The binder covers an exposed strand on its target, an SseB N-terminal domain-containing protein from Amycolatopsis, together with the helices and loops beside it. This surface offers backbone groups for hydrogen bonding, hydrophobic side chains and several arginines.

Target sequence: MEGQVGEPGSEPALVACAKDVLAGSRGLHDFGSVFARATIYGRRPAHPGVETVDVDGRGRWTFVFSTPQRLAAHAGDCDVYATTGADLLGQLPPGIGVMLDPDDRHRFAVLVGARRREEAG

Starting binder, a 68-residue minibinder: QSAMEQMVKEFIEFMKELIKELIEQGASEEEIKEIYEQHMEALKFMLEDGIPFVFSKNFLENFNEEEQ

The predicted pose of the binder on its target:
């Protein structure tokens, strides 16, 4: 299977970086920096906050997409948010994993490290 | 694969650091166990599906510096 058949003519820098890391030509830390600055898209929940999915005993995840088209292919018609990777990571409760482009070969996870919550905030 | 082995090694080191930090902050054994199990389940998922991963702490510090 060739991953290039469905490739748009111009991929976001985030996707190119993910592919380069997977190919071994860029470091993992480069992905983090690019992700933090990138615009990402996700399904806007009916309730306030970020939508998460419990994957049957496999933790809590939020799915984000590099393009609105990838989101639509995954979730169909839905309300959409757009934000940066850094903004998203700043909103997440501890213990939530982020999955970029879960339906693509360049899928990539970002793990939010758990921090002990401050009792006073 | 070499990249996957590298990521698992980094995950193990991350978990050691996380547990050490939780102990130093006075977290209960039950709280530490829950957090550990949560992260181990995420690791199993990523390994089973061949999904690479990074940790937010490894790059959010650099993001705040703006790369001057």
């Amino acid at each position: 299977m060739e991953g290039q058949v469905g490739e748009p003519g111009s991929e976001p820098a985030l996707v190119a970086c993910a592919k380069d890391v997977l190919a071994g030509s860029r470091g993992l830390h480069d992905f983090g920096s690019v992700f933090a600055r990138a615009t990402i898209y996700g399904r806007r929940p009916a309730h306030p906050g970020v939508e998460t999915v419990d994957v049957d005993g496999r933790g809590r995840w939020t799915f984000v997409f590099s393009t609105p088209q990838r989101l639509a292919a995954h979730a169909g018609d839905c309300d959409v948010y757009a934000t940066t990777g850094a903004d998203l990571l700043g909103q997440l409760p501890p213990g939530i994993g982020v999955m970029l482009d879960p339906d693509d070969r360049h899928r990539f996870a970002v793990l939010v490290g758990a921090r002990r919550r401050e009792e006073a905030g | 694969q070499s990249a996957m082995e590298q990521m698992v090694k980094e995950f193990i080191e991350f978990m050691k650091e996380l547990i050490k930090e939780l102990i130093e902050q006075g977290a209960s054994e039950e709280e530490i166990k829950e957090i550990y199990e949560q992260h181990m389940e995420a690791l199993k998922f990523m390994l089973e599906d061949g999904i690479p991963f990074v940790f937010s702490k490894n790059f959010l510090e650099n993001f705040n510096e703006e790369e001057q």

The binder has two helices and a short strand, which pairs with the target's backbone at Ala109 and Leu111. All structures and binding changes here are computed, not measured. Substitutions always refer to the binder, and each design is built from, and compared with, the best design so far.

## Design 1

Problem: How do Ala27 to Ile, Glu41 to Asp, Met46 to Gly and Phe53 to Tyr affect binding?

Solution: Predicted binding is impaired, and the complex becomes uncertain. Originally, Glu41 lies against target Arg58, Met46 against Trp61 and Leu111, and Phe53 against Ala109 and Leu111. Glycine removes a hydrophobic side chain and tends to destabilise helices, making it one suspect among several.

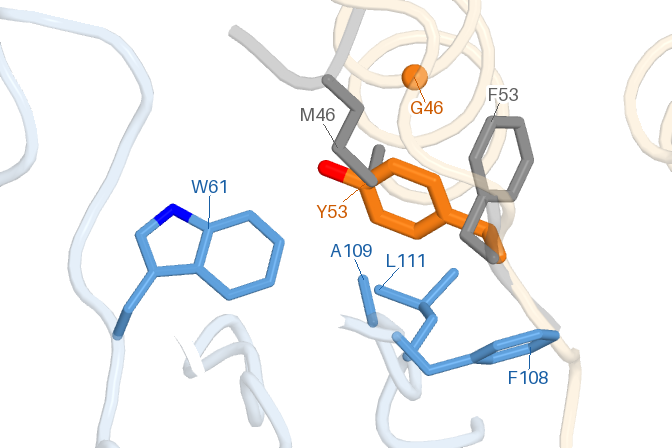
Phe53 to Tyr and Met46 to Gly near target Trp61, Ala109 and Leu111, with old side chains gray, new ones orange and target residues blue. Throughout, dashed lines are the polar contacts of just the one model drawn; the text follows the consensus of the predictions, so the two can differ.

## Design 2

Problem: Should we worry about Pro52 to Ile with Phe53 to Trp?

Solution: Yes, binding is predicted to worsen, with no dependable placement of the binder. Pro52 normally touches target Leu22 and Phe108 and makes a backbone hydrogen bond with Ala109. Losing its rigid ring, or enlarging its neighbour, may disturb the strand pairing.

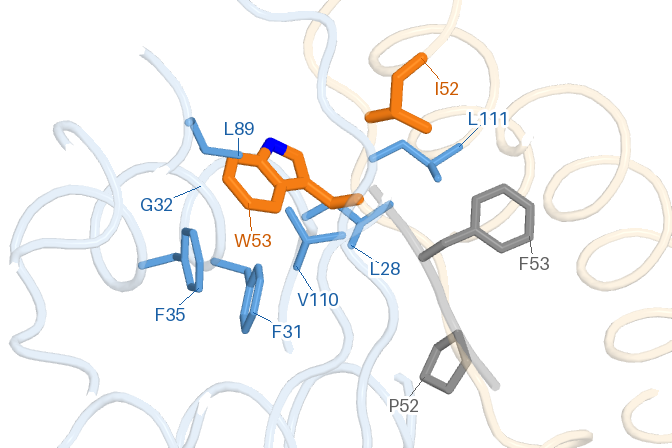
Phe53 to Trp and Pro52 to Ile, with target Leu28, Phe31, Val110 and Leu111.

## Design 3

Problem: Would Phe63 to Leu with Glu67 to Pro bind less well?

Solution: No, about as well, by prediction. Phe63 touches target Ala36 and Arg37, whereas leucine finds no lasting partner, and position 67 has none either way. That phenylalanine contact seems dispensable. The starting design stays.

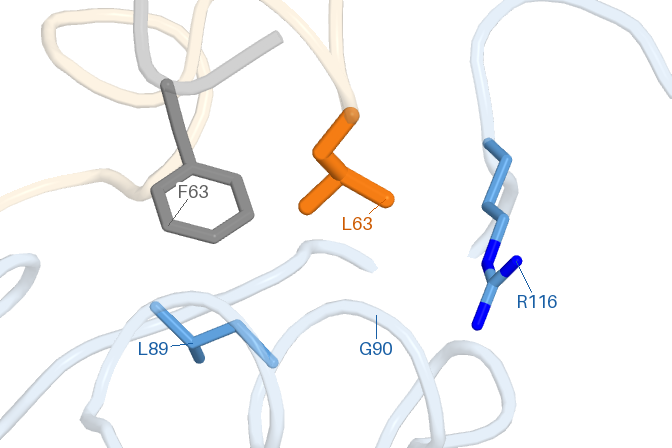
Phe63 to Leu near target Leu89, Gly90 and Arg116, with the old binder laid onto the new pose.

## Design 4

Problem: Are Ile35 to Met, Phe45 to Leu, Phe53 to Leu and Leu60 to Ile a gain or a loss?

Solution: A predicted loss, leaving the binding arrangement unclear. Phe45 ordinarily covers target Val55, Arg58 and Trp61, while Phe53 rests on the target's strand. Leucines offer less surface than these rings, though the other substitutions may also matter.

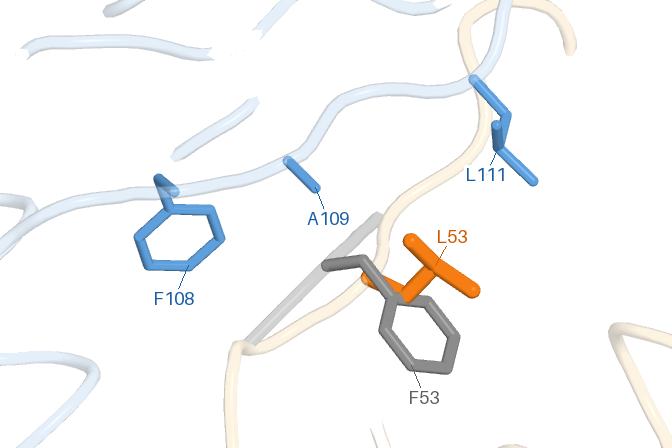
Phe53 to Leu beside target Phe108, Ala109 and Leu111.

## Design 5

Problem: What do Phe14 to Gln and Phe45 to Tyr do to binding?

Solution: They impair it in the prediction, and no reliable complex emerges. Phe14 had rested on target Gly113, and Phe45 on the patch around Trp61. Both replacements add polar groups, which can be costly to bury without hydrogen-bond partners.

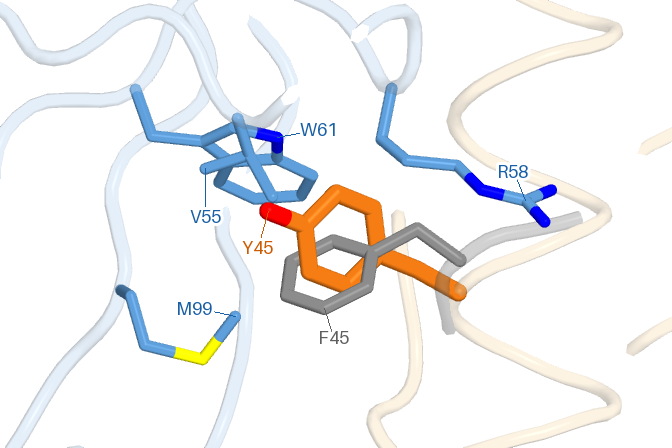
Phe45 to Tyr near target Val55, Arg58, Trp61 and Met99, with the variant laid onto the earlier design's pose.

## Design 6

Problem: Is there cause for concern in Leu22 to Asp with Ile51 to Tyr?

Solution: Yes, modelled binding declines and the binder's position is uncertain. Ile51 had nestled against target Met99, Arg107 and Phe108, where tyrosine may be too bulky. Binder Leu22 had no stable target contact, but aspartate could unsettle its helix.

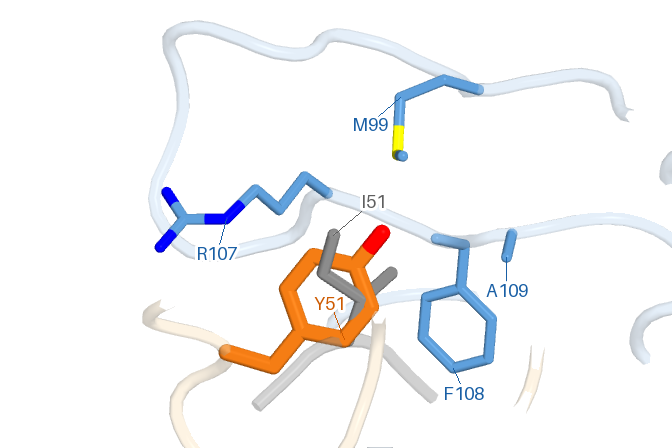
Ile51 to Tyr among target Met99, Arg107, Phe108 and Ala109.

## Design 7

Problem: Would Ile35 to Val with Glu48 to His weaken binding?

Solution: No, predicted binding is about the same. Position 35 has no regular target partner before or after, and histidine gives up only Glu48's glancing touch on target Arg58. The starting design remains our reference.

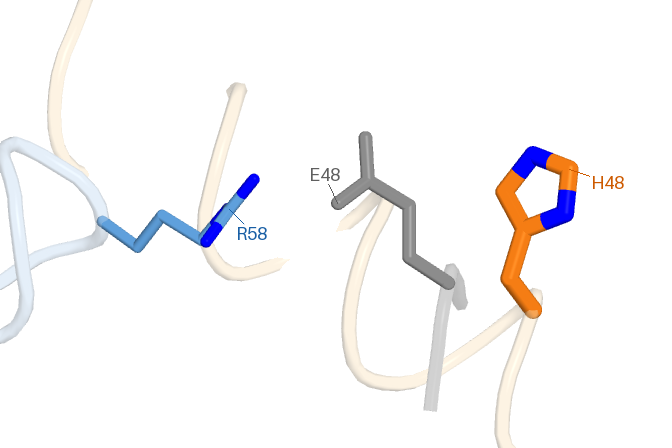
Glu48 to His near target Arg58.

## Design 8

Problem: Would Ala42 to Gln with Ser56 to Met be a gain or a loss?

Solution: A large predicted gain, and both are carried forward. Ala42 only grazes target Arg58 and Trp61. The longer glutamine lies against Trp61 and hydrogen bonds to the backbone of Arg60 and Gly95.

Met56 keeps serine's backbone bond with target Leu111 and its contact with Leu89, and also reaches Gly32 and Val110, which binder Phe59 relinquishes. Nearby, binder Gln38 gains a bond to the target's Arg60 backbone. Polar anchoring and hydrophobic filling plausibly both help, but neither is tested alone.

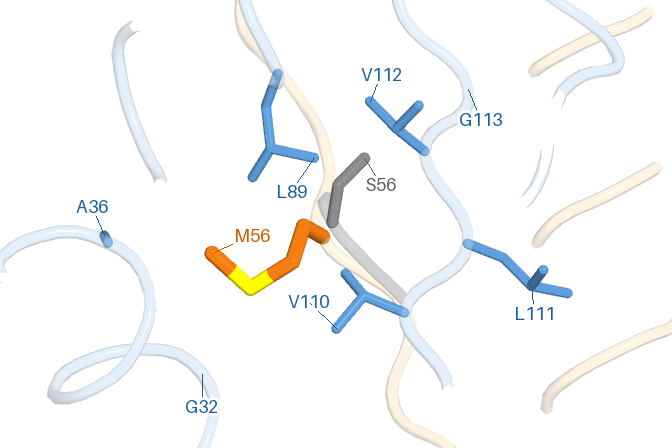
Ser56 to Met among target Gly32, Leu89, Val110 and Leu111.

## Design 9

Problem: How would you characterise the effect of Lys57 to Gly with Leu60 to Gly?

Solution: Predicted binding improves, and both glycines stay. Lys57 had no settled contact, and Leu60 had come to rest on target Arg115. Now binder Gly57 brushes target Leu89, Val112 and Gly113, while Gly60 brushes Ala36, Ala86 and Leu89.

Such light touches explain little. Glycine's flexibility may instead let the tail rearrange, since binder Asn58 and Asn62 gain hydrogen bonds to the backbone of target Gly90 and His29, respectively.

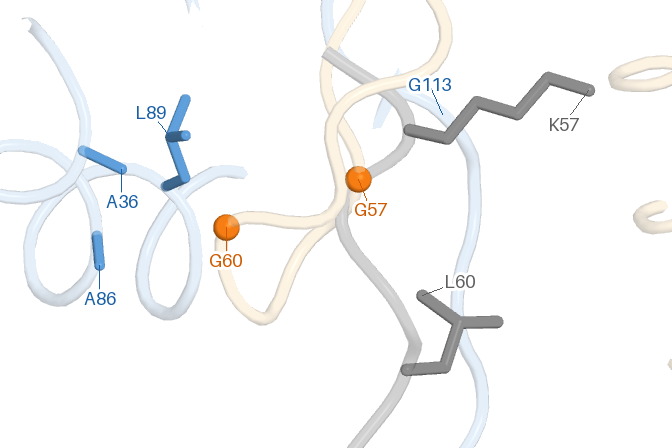
Leu60 to Gly and Lys57 to Gly near target Ala36, Ala86, Leu89 and Gly113, with the old binder laid onto the new pose.

## Design 10

Problem: Should we worry about Ala27 to Tyr with Phe63 to Tyr?

Solution: No, they are predicted to enhance binding, and both are kept. Neither old residue holds a steady contact at this stage. Tyr27 now meets target Pro94, and Tyr63 meets Gly113. Tyrosine suits such edges, since its ring can pack while its hydroxyl stays in water. Binder Glu21 and Asn58 also gain bonds to the target's Ala114 and Gly113 backbone, although Asn64 leaves His29.

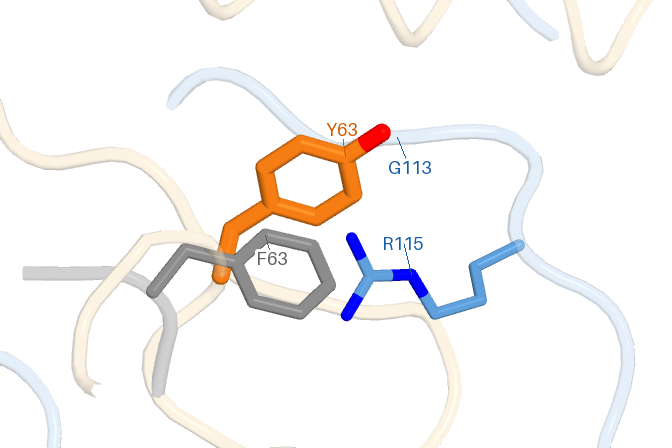
Phe63 to Tyr beside target Gly113 and Arg115.

## Design 11

Problem: Would Leu18 to His with Asn62 to Pro bind less well than the best design so far?

Solution: Yes, less well, by prediction. His18 preserves leucine's contacts with target Gly113 and Ala114 and even adds a hydrogen bond to the Ala114 backbone. Pro62, however, loses asparagine's bonds to target His29 and Ser33, and binder Glu21 and Gln25 lose packing. A new hydrogen bond need not mean a better interface.

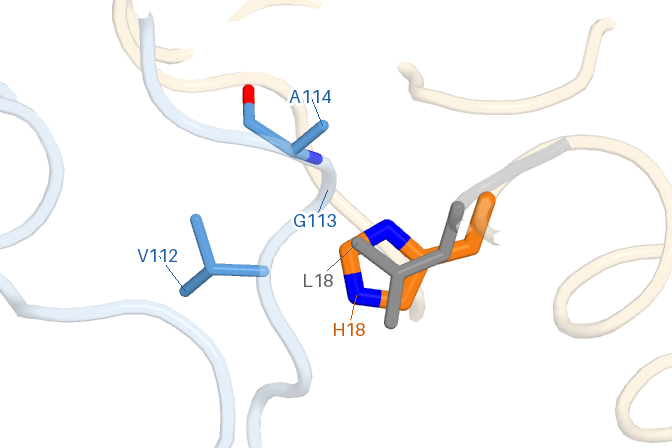
Leu18 to His beside target Val112, Gly113 and Ala114.

## Design 12

Problem: Gain or loss: Gln38 to Phe with Pro52 to Leu?

Solution: A large predicted loss, with no convincing docked arrangement. Phenylalanine cannot reproduce a glutamine side-chain bond to the target's Arg60 backbone. Leucine removes the proline ring that lay against target Leu22 and Phe108. Either could be responsible.

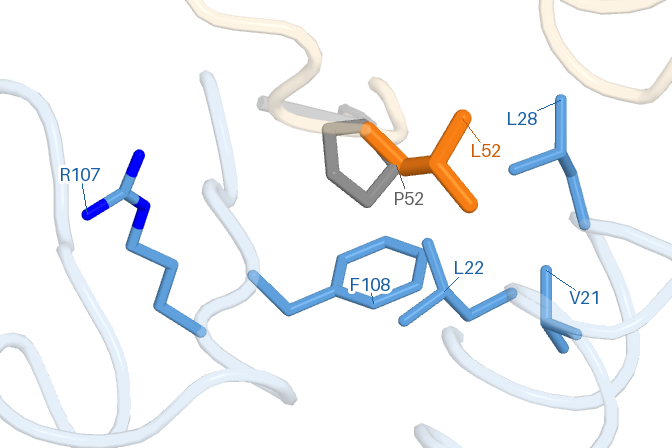
Pro52 to Leu near target Leu22, Leu28, Arg107 and Phe108.

## Design 13

Problem: What follows from Ile35 to Val with Glu65 to Tyr?

Solution: Computed binding is essentially unchanged, so neither is adopted here. Ile35 by now touches target Pro94 and Gly95, and the smaller valine does too. Tyr65 drops a faint contact with target His29, and binder Asn58 loses its bond to Gly113, at no evident net cost.

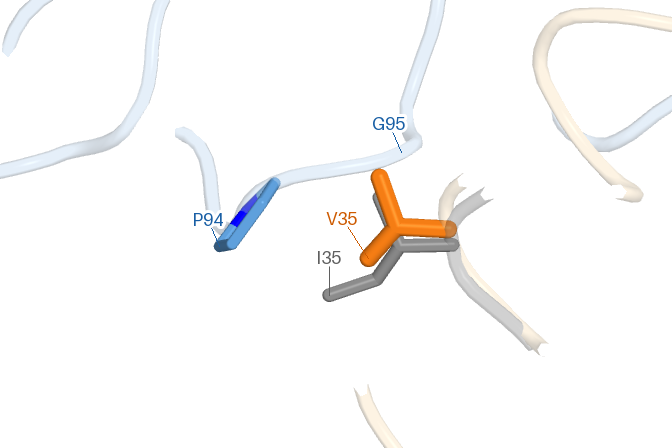
Ile35 to Val against target Pro94 and Gly95.

## Design 14

Problem: Should Phe14 to His, Gln25 to Leu, Gln38 to Asn and Gly60 to Asp worry us?

Solution: Yes, binding is predicted to worsen greatly. Phe14 covers target Leu111, Val112 and Gly113, whereas histidine merely skims Ala114. Leu25 loses glutamine's bond to the Ala114 backbone, and Asp60 loses glycine's light contacts. Asn38 still bonds to target Arg60 and adds Gly95, so the trouble more likely lies along the binder's first helix.

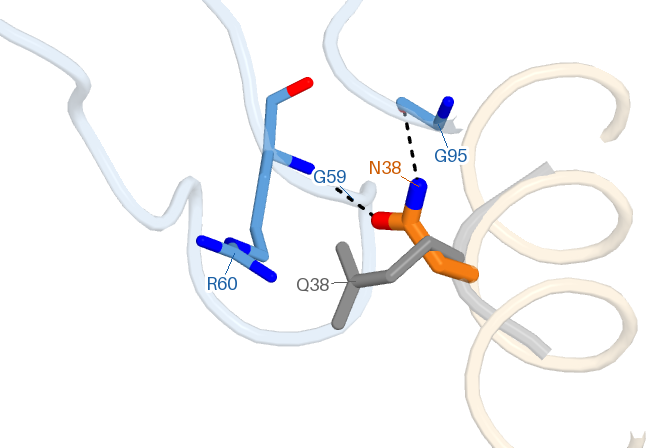
Gln38 to Asn near target Gly59, Arg60 and Gly95.

## Design 15

Problem: Would Glu41 to Lys, Met46 to Ile, Met56 to Ile and Tyr63 to Phe weaken binding?

Solution: Yes, markedly, according to the prediction. Lys41 brings positive charge beside target Arg58, Ile46 loses methionine's reach to Leu111, and Phe63 leaves Gly113. Ile56 keeps methionine's partners. Charge repulsion and thinner packing are plausible causes, but cannot be separated.

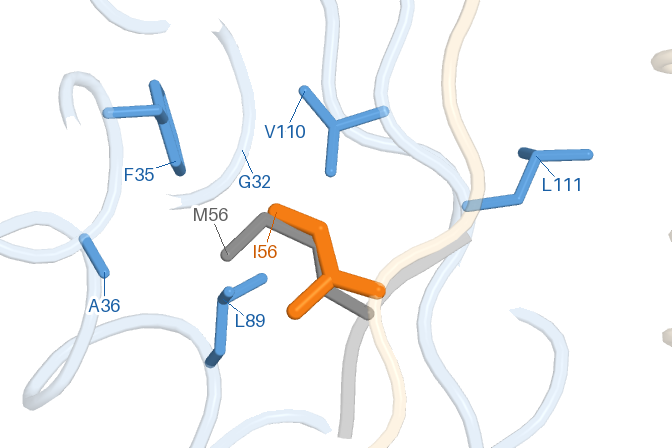
Met56 to Ile among target Gly32, Leu89, Val110 and Leu111.

## Design 16

Problem: Is Ile51 to Met with Pro52 to Val a gain or a loss?

Solution: A predicted loss, which the local contacts do not explain. Both positions keep their partners, and Met51 adds target Ala109, although the distant binder Tyr63 loses Gly113. Every design replacing Pro52 has fared worse, so its backbone rigidity may matter, though it never changes alone.

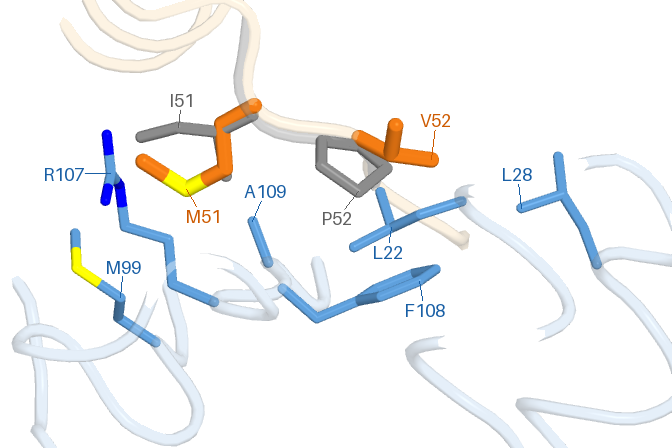
Ile51 to Met and Pro52 to Val near target Leu22, Met99, Arg107 and Phe108.

## Design 17

Problem: How do Ile35 to Val, Phe45 to Trp, Phe59 to Asp and Asn62 to Pro affect binding?

Solution: Predicted binding improves, and all are carried forward. Val35 keeps isoleucine's contacts. Phe45 by now touches target Arg58 and Trp61, and the broader tryptophan also reaches Val55 and Met99. Asp59 turns a marginal contact with target Arg115 into a salt bridge.

Pro62 trades bonds with target His29 and Ser33 for a backbone bond to Arg115. The same proline found no partner in Design 11, so its role seems to depend on the accompanying substitutions.

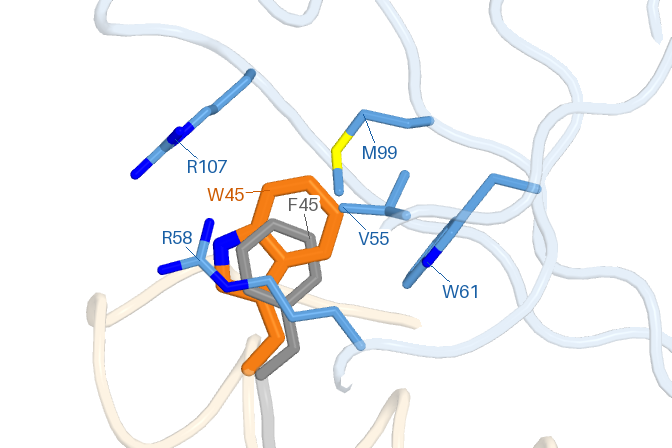
Phe45 to Trp against target Val55, Arg58, Trp61 and Met99.

## Design 18

Problem: Need we worry about Val35 to Leu with Phe53 to Ile?

Solution: Yes, modelled binding worsens. Leu35 keeps target Pro94 but loses Gly95, while Ile53 keeps Ala109 and adds Leu111. Elsewhere, binder Glu21 and Gln25 lose their bonds to the target's Ala114 backbone, which may outweigh the added packing.

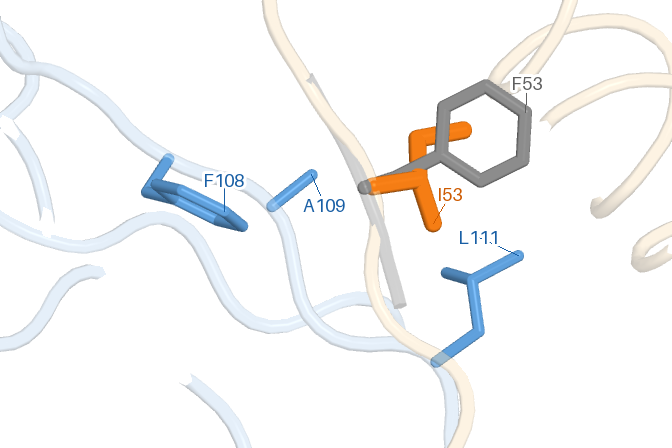
Phe53 to Ile beside target Phe108, Ala109 and Leu111.

## What the target wants

Design 17 is the best overall, with a confidently modelled interface and far better predicted binding than the start.

Final binder: QSAMEQMVKEFIEFMKELIKELIEQGYSEEEIKEVYEQHMEQLKWMLEDGIPFVFMGNDGEPYNEEEQ

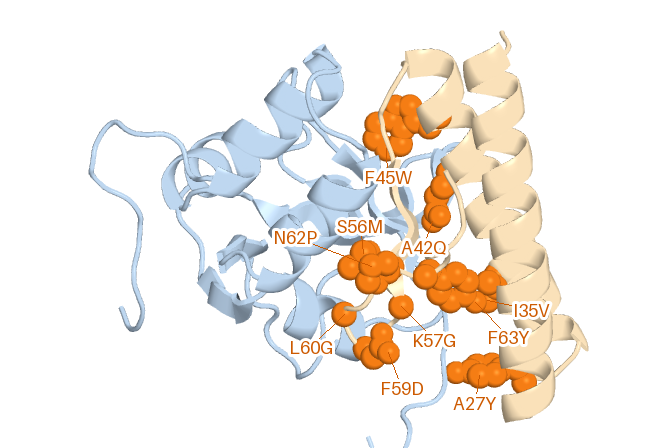
The whole final complex, with the target pale blue, the binder pale orange and side chains that differ from the start as orange spheres.

The predictions favor a binder strand that pairs with target Ala109, Leu111 and Gly113. Pro52 leads into it, Phe53 rests on Ala109, and hydrophobic Val54 and Met56 flank Val110. The binder's Phe11, Phe14, Leu18 and Met46 cover the target from Leu111 to Ala114, while a broad Trp45 spans the patch around Trp61.

Around this core, they favor polar side chains that reach the target's backbone: Gln38 and Gln42 to Arg60, and Glu21 and Gln25 to Ala114. Acidic Asp49 and Asp59 complement target Arg107 and Arg115. Glycines at binder positions 57 and 60 and tyrosines at 27 and 63 suit the margins.

The predictions discourage replacing Pro52 or Phe53, making position 14 polar, shortening Met46, or placing positive charge beside target Arg58. Because every design combines substitutions, these preferences are inferences from groups of changes.